# Side-chain recognition between a minibinder and HypC

The target is the hydrogenase assembly protein HypC.

Target sequence: MCLAVPALVQSIDGDYAQVDFGGASKRVCVSLLPDLKVGEYVIIHTGYAIERLNPEEAKKTLALFEEMAQMVTEMDDEEKTQGFD

Starting binder sequence: DPRMQAALTALMRVIQEKGQAVVDSVREFRRAPSAATVREVRRKVADATRVIRAAFAEKRREVSPAEAAKLRDDEEFYLVQIDRLRDKVEREAQ

Computed backbone of the complex, before any changes:
Amino acid sequence: MCLAVPALVQSIDGDYAQVDFGGASKRVCVSLLPDLKVGEYVIIHTGYAIERLNPEEAKKTLALFEEMAQMVTEMDDEEKTQGFD
Amino acid sequence: DPRMQAALTALMRVIQEKGQAVVDSVREFRRAPSAATVREVRRKVADATRVIRAAFAEKRREVSPAEAAKLRDDEEFYLVQIDRLRDKVEREAQ
Repeated sequence: MCLAVPALVQSIDGDYAQVDFGGASKRVCVSLLPDLKVGEYVIIHTGYAIERLNPEEAKKTLALFEEMAQMVTEMDDEEKTQGFD
Repeated sequence: DPRMQAALTALMRVIQEKGQAVVDSVREFRRAPSAATVREVRRKVADATRVIRAAFAEKRREVSPAEAAKLRDDEEFYLVQIDRLRDKVEREAQ
């Protein structure tokens, strides 16, 4: 689990939240962050939300990682097709 | 943890700037593959690595030892992503 990838809080139920982490929904404990709200960005570590993030910076960082991941995927796909006739 | 939050915000800005420069250089290589565009990718990755390492080292001195360990893990993750892009460019250029 990457500590630096921002996770978007999608819903909160008691001490637990569903977060969007790298395009996947994960259930994490949010008991360490009082007054957390839906729409905030957090850092996840070992199933816990451990820190709030500045939302504008978090969005930019997430967009960067998504672009990097897309480039790697496209280049991997090109590599696969180069080896076949 | 206002110190950790401030440190993460500052580090995210460095990563955005240097990561975007790497991404832009990779995009240019993919548009126009050449020895020059490969060299530019290498240059941007080297600069990003140097600056990101320095920024994380600075912020690790400003937080607790437990928080510093987390920042070290984050640093490694970012550098791995940048290195993956460089490695793909070098493989494609062969």

The structures described here, and the effect of every mutation, come from computational prediction rather than measurement.

## 1. Arg27→Tyr/Val89→Tyr/Arg91→Asn

Arg27, in the binder's first helix, forms a salt bridge with target Glu67 and lies against Met71. In the binder's third helix, Val89 grazes target Met75 and Arg91 pairs with target Glu79.

Predicted binding is weaker than for the starting design, which remains the incumbent. Tyr27 hydrogen-bonds to Glu67 and still meets Met71, Tyr89 only brushes Met71, and Asn91 has no lasting partner. The binder shifts, losing first-helix contacts with target Glu51, Leu53 and Glu57. Removing positive charges opposite an acidic surface may be costly, but the mutations cannot be judged separately.

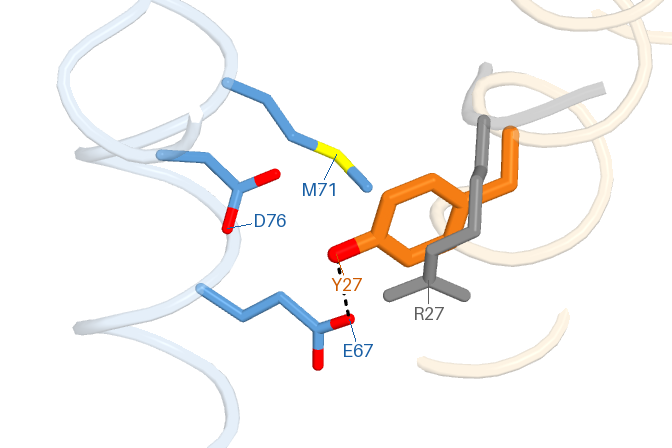
Arg27→Tyr, with the old side chain in gray, the new one in orange, and target Glu67, Met71 and Asp76 in blue. Here and below, any dashes link polar atoms that lie close in one sampled model; the text counts only contacts that most of the models share.

## 2. Gln5→Ile/Arg30→Tyr/Lys70→Thr

In the first helix, binder Gln5 rests on target Glu51, while Arg30 forms salt bridges with target Glu74 and Glu78 and touches Met75. Binder Lys70, in the third helix, lies against target His45 and Ile50.

The combination is predicted to diminish binding and is set aside. Ile5 still meets Glu51, but Tyr30 makes no persistent contact, Thr70 keeps only His45, and the binder moves on the target. The lost Arg30 salt bridges are a plausible cause, though the other mutations may contribute.

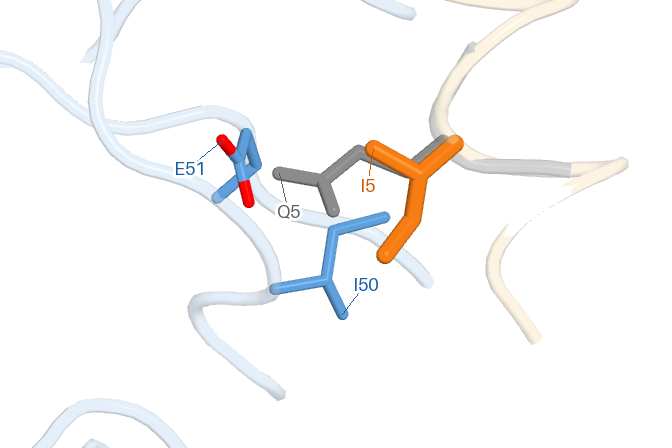
Gln5→Ile near target Ile50 and Glu51, with the old binder superimposed on the new pose.

## 3. Asp74→Phe

Asp74, in the binder's third helix, touches target Leu3.

Predicted binding is far stronger, and this mutant becomes the incumbent. Phe74 settles among target Cys2, Ala4, Ile43, His45 and Ile50, while the neighboring binder Asp73 gains a hydrogen bond to His45. This patch is largely nonpolar, so the likely explanation is that a phenyl ring covers it well, whereas a carboxylate must shed water there for little return.

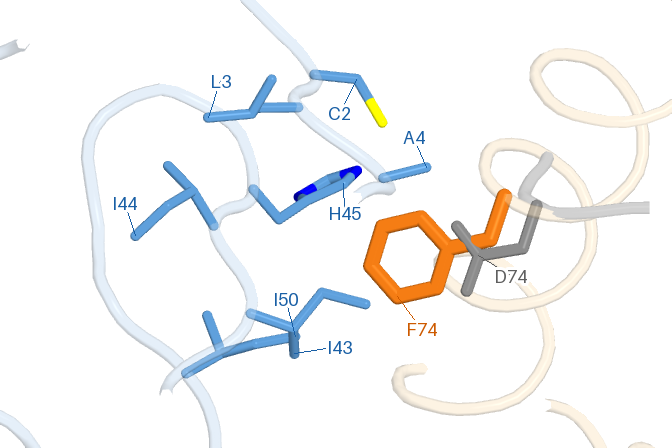
Asp74→Phe among target Cys2, Leu3, Ala4, Ile43, His45 and Ile50.

## 4. Gln5→Arg/Tyr78→Phe/Glu92→Leu

Binder Gln5 touches target Glu51 and hydrogen-bonds to the backbone of Arg52. In the third helix, binder Tyr78 hydrogen-bonds to the backbone of target Ala4 and contacts Val5 and Thr61. Binder Glu92 sits near the like charge of target Glu78.

Together these mutations are predicted to boost binding, and all three are carried forward. Arg5 forms a salt bridge with Glu51, Phe78 rests on target Phe65, and Leu92 lies along target Met75, Glu78 and Glu79. Binder Ile15 also reaches Phe65, although Phe74 gives up some of its partners. Better charge matching and nonpolar contact around Phe65 could both help, but this mutant isolates neither.

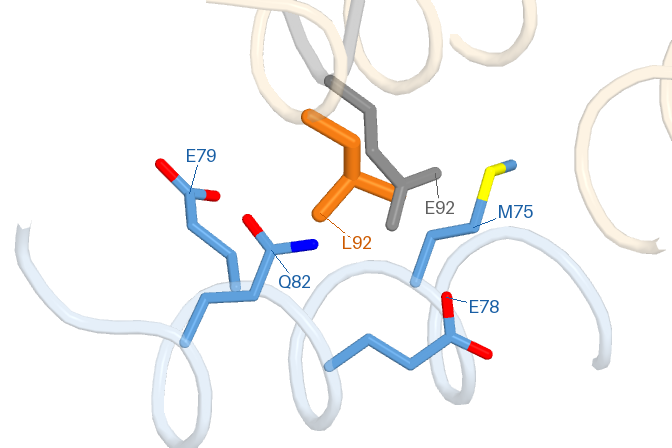
Glu92→Leu beside target Met75, Glu78, Glu79 and Gln82.

## 5. Lys70→Val

Binder Lys70 lies over His45 and Ile50, both in strands of the target.

With valine here, predicted binding is stronger, and the mutant replaces the incumbent. Val70 keeps those partners and adds target Ile43. Nearby, binder Asp73 and Glu76 come into contact with target Cys2 and Met1, respectively. A compact, branched hydrocarbon probably suits this isoleucine-lined surface better than a long, flexible, charged side chain.

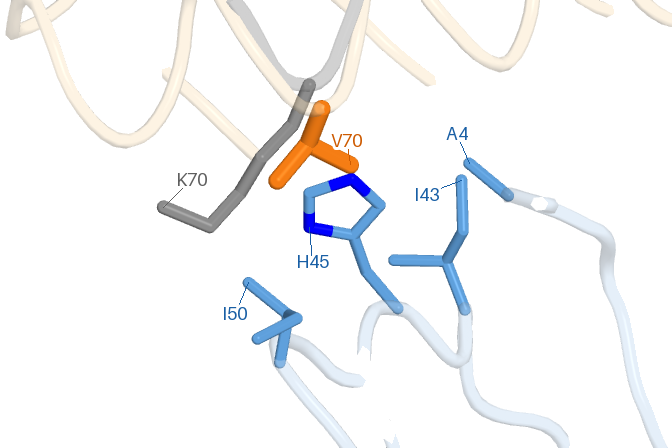
Lys70→Val with target Ala4, Ile43, His45 and Ile50.

## 6. Met12→Gln

Met12, in the binder's first helix, is surrounded by target Leu53, Glu57, Ala58 and Thr61.

Predicted binding is essentially unchanged, so methionine stays. Gln12 loses Leu53 and Ala58 but still touches Glu57 and Thr61, and it hydrogen-bonds to the threonine. The new polar interaction may roughly repay the lost nonpolar contact.

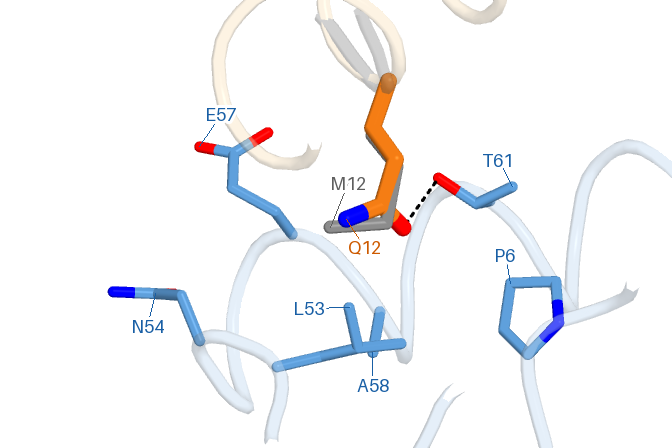
Met12→Gln near target Leu53, Glu57, Ala58 and Thr61.

## 7. Leu8→Glu/Arg30→Met/Asp73→Ala

Leu8, in the binder's first helix, contacts target Ile43, Glu51 and Leu53. Binder Arg30 pairs with target Glu74 and Glu78, and binder Asp73 touches target Cys2 and hydrogen-bonds to His45.

The incumbent stands, as this mutant has weaker predicted binding. Glu8 loses Ile43 and brings a negative charge close to Glu51. Met30 touches target Glu74 and Met75 but cannot form salt bridges. Ala73 instead meets target Leu3 and Ala4, with a hydrogen bond between its backbone and that of Ala4. Poorer electrostatics at positions 8 and 30 is a reasonable inference, though no single mutation can be blamed.

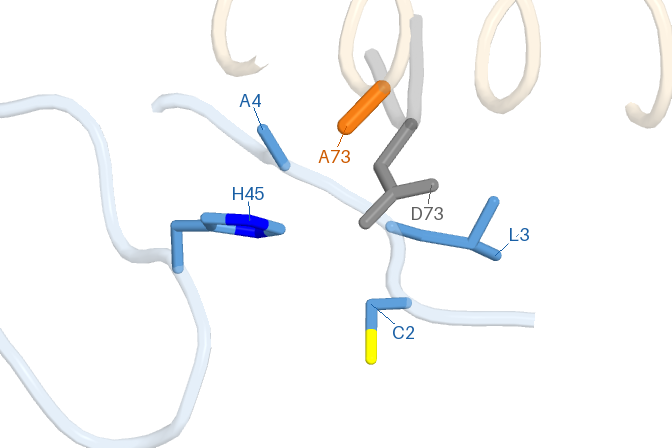
Asp73→Ala beside target Cys2, Leu3, Ala4 and His45.

## 8. Asp73→Ser

Here binder Asp73, the partner of target Cys2 and His45, is changed alone.

The mutation makes no appreciable difference to predicted binding and is not kept. Ser73 preserves a hydrogen bond to His45 and adds another to the backbone of target Ala4. The negative charge thus appears dispensable, at least when a small polar side chain takes its place.

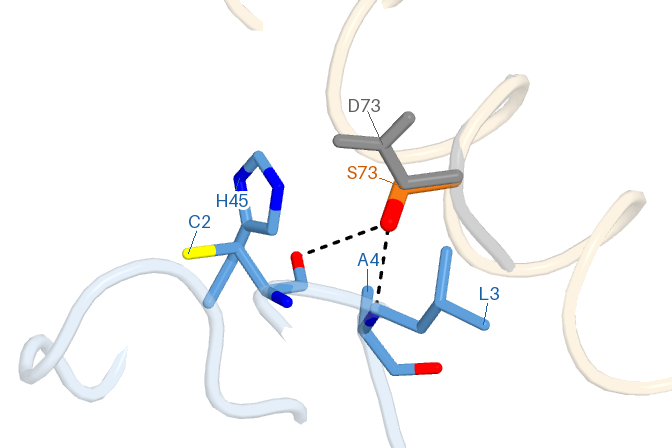
Asp73→Ser with target Cys2, Leu3, Ala4 and His45.

## 9. Leu92→Phe

Near the binder's C-terminus, Leu92 lies against target Met75, Glu78 and Glu79, and its backbone hydrogen-bonds to Gln82.

Mutant and incumbent are predicted to bind about equally, and leucine is retained. Phe92 covers the same surface without the Gln82 bond, while binder Val26 and Lys88 lose some contact with the target. The larger ring seems to find nothing more to bury in this mostly acidic stretch.

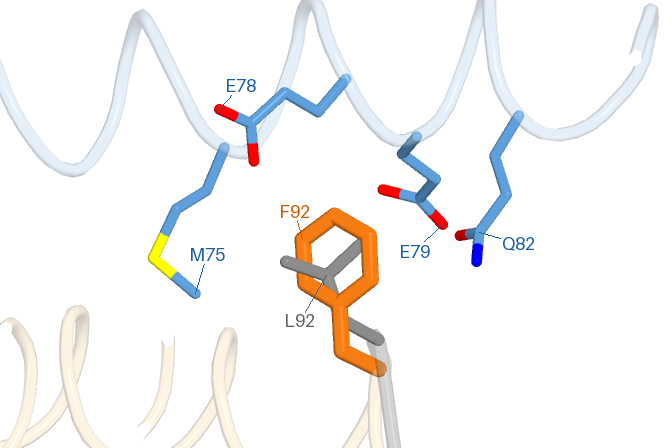
Leu92→Phe beside target Met75, Glu78, Glu79 and Gln82.

## 10. Asp1→Ser

Asp1, at the binder's N-terminus, hydrogen-bonds through its backbone to target Glu51.

Predicted binding holds steady, and the incumbent is unchanged. Ser1 makes the same bond, as might be expected of an interaction that does not use the side chain.

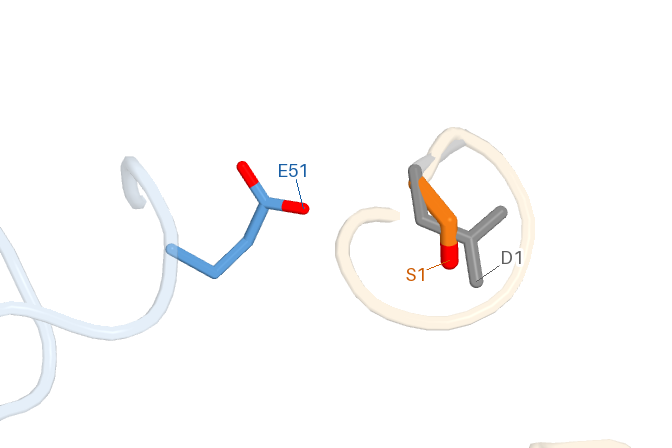
Asp1→Ser next to target Glu51.

## 11. Phe74→Gln

In the incumbent, binder Phe74 sits among target Ala4, Pro6, Ile43 and Phe65.

Glutamine is predicted to diminish binding, so phenylalanine stays. Gln74 makes only glancing contact with Ala4 and Ile43. Both aspartate and glutamine fare worse than phenylalanine here, which suggests that the site rewards nonpolar bulk and that lacking a negative charge is not enough.

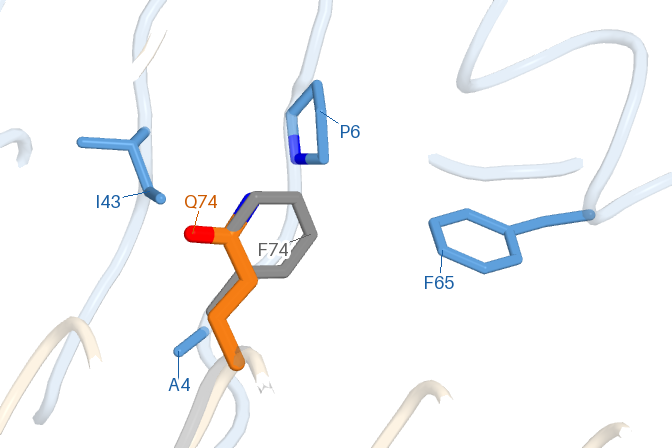
Phe74→Gln among target Ala4, Pro6, Ile43 and Phe65.

## 12. Phe78→Arg

Binder Phe78 rests against Phe65, in a helical part of the target.

Predicted binding is weaker, and the mutation is dropped. Arg78 still reaches Phe65, but binder Ile15 no longer does, and binder Gln16 loses its hydrogen bonds to target Glu57. A charged group in this nonpolar region may disturb the seating of the first helix, so the cost of a mutation need not show in its own contacts.

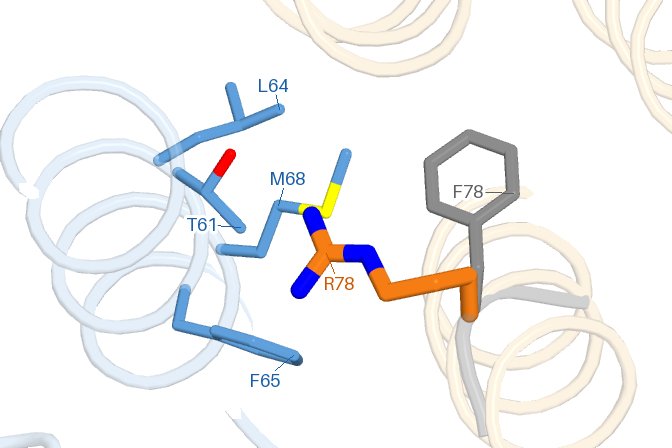
Phe78→Arg near target Thr61, Leu64, Phe65 and Met68.

## 13. Val80→Glu

Val80, in the binder's third helix, only skims target Met1.

The change is neutral for predicted binding and is not adopted. Glu80 makes fuller contact with Met1, but touching the very end of the target chain is apparently worth little.

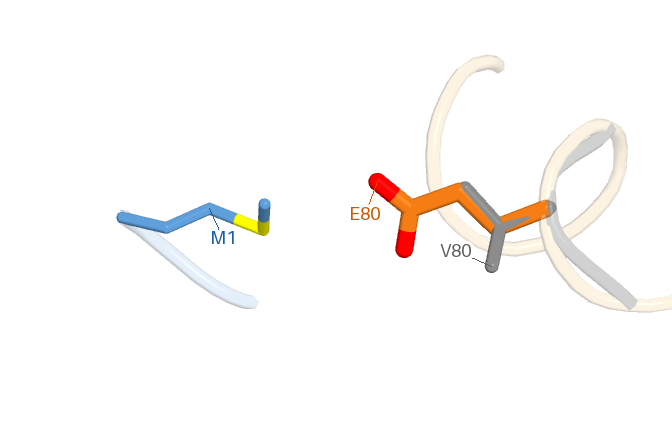
Val80→Glu beside target Met1.

## 14. Val80→Gln

The same binder valine, with its marginal contact to target Met1, now gives way to an uncharged amide.

Again predicted binding is about the same, and valine remains. Gln80 has no consistent partner on the target. Since the outcome is similar with or without the Met1 contact, position 80 is probably peripheral to recognition.

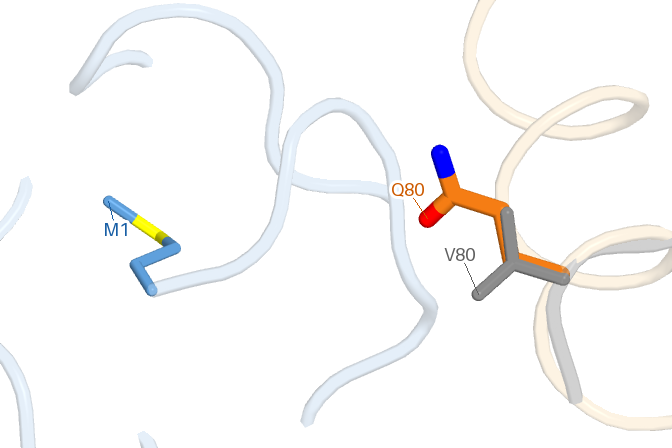
Val80→Gln shown with target Met1.

## 15. Leu92→Glu

This mutation restores the starting residue where binder Leu92 meets target Met75, Glu78, Glu79 and Gln82.

No clear change in predicted binding follows, and the incumbent keeps leucine. Glu92 touches Met75 and again lies close to the negative charge of Glu78, without evident penalty. This suggests that the gain in mutant 4 owes more to Arg5, Phe78 or both, although the comparison is now made with Val70 present.

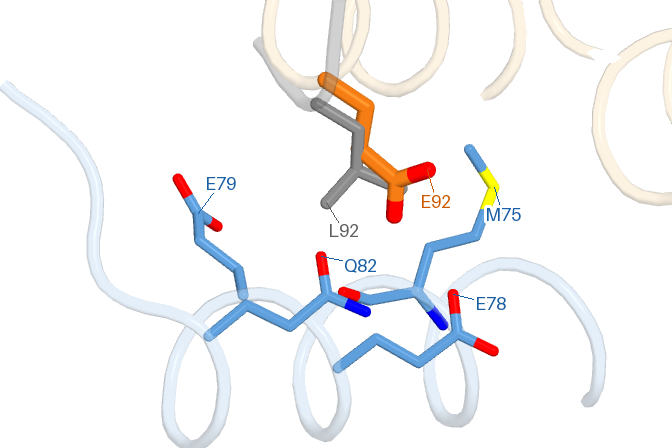
Leu92→Glu near target Met75, Glu78, Glu79 and Gln82.

## 16. Leu92→Arg

Binder Leu92, lying along target Met75, Glu78 and Glu79, is exchanged for a positively charged residue.

Predicted binding stays level with that of the incumbent, which is retained. Arg92 forms a salt bridge with Glu78 but loses leucine's other contacts. Aliphatic, aromatic, acidic and basic side chains all fare alike here, perhaps because water at the edge of the interface screens charges and leaves room to adjust.

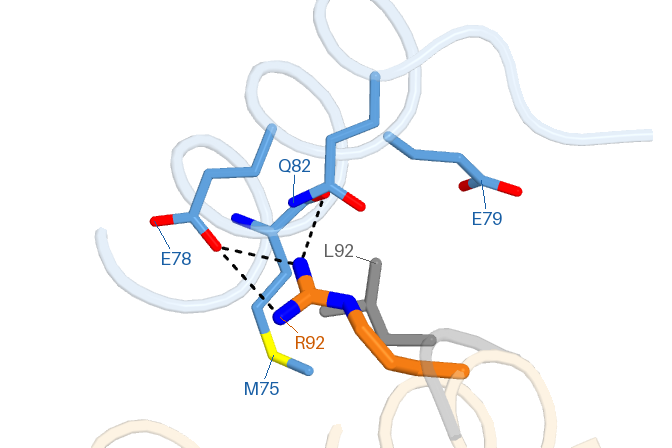
Leu92→Arg with target Met75, Glu78, Glu79 and Gln82.

## 17. Gln81→Phe

Gln81, in the binder's third helix, lightly brushes target Met68.

Phenylalanine leaves predicted binding much as it is and is not carried forward. Phe81 contacts target Phe65, Met68 and Ala69, while binder Val23 loses Met68 and binder Lys88 loses target Val72. The gains and losses may cancel, but the contacts alone do not settle why the added nonpolar surface brings no benefit.

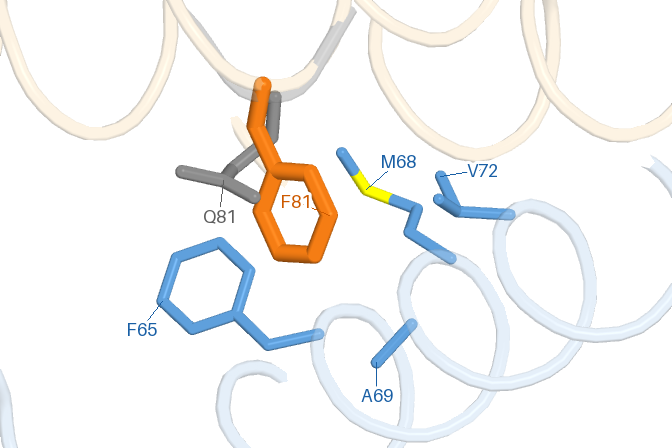
Gln81→Phe beside target Phe65, Met68, Ala69 and Val72.

## The final design and the preferences of HypC

The best design overall is mutant 5, which differs from the start by Gln5→Arg/Lys70→Val/Asp74→Phe/Tyr78→Phe/Glu92→Leu. Its predicted binding is far stronger than that of the starting design, and its interface is modelled with confidence.

Final binder sequence: DPRMRAALTALMRVIQEKGQAVVDSVREFRRAPSAATVREVRRKVADATRVIRAAFAEKRREVSPAEAAVLRDFEEFFLVQIDRLRDKVERLAQ

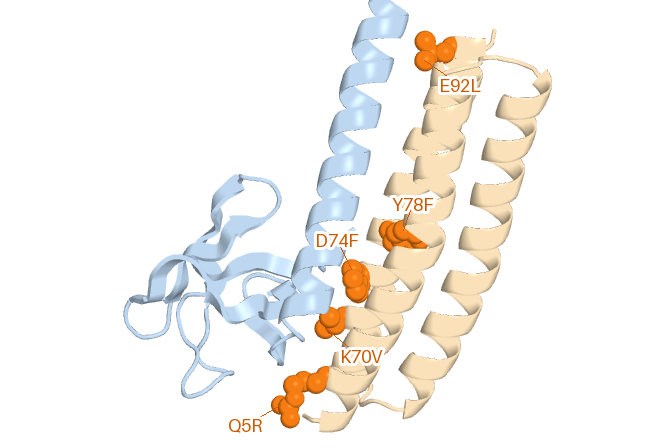
The final complex, with the target in pale blue, the binder in pale orange and the side chains that differ from the start as orange spheres.

Above all, the predictions favor nonpolar side chains on the binder's third helix, facing target Ala4, Pro6, Ile43, Ile50 and Phe65. Phenylalanine at binder position 74 gives the largest gain, valine is preferred to lysine at 70, and phenylalanine to arginine at 78. Binder Leu8, Ile15, Phe77 and Leu85 extend this nonpolar face in the model, though none is tested alone.

Around that core, the favored designs set binder Arg27, Arg30 and Arg91 against target Glu67, Glu74, Glu78 and Glu79, and binder Arg5 beside target Glu51. Support for these positive charges is less direct, since it comes only from combined mutations. Binder positions 1, 12, 73, 80, 81 and 92 tolerate the single substitutions tried, and new contacts there bring no predicted gain.

The predictions argue against a polar or acidic residue at binder position 74 and against arginine at 78. More tentatively, they disfavor an acid at position 8, next to target Glu51, and the removal of arginines that face the target's acidic helical surface.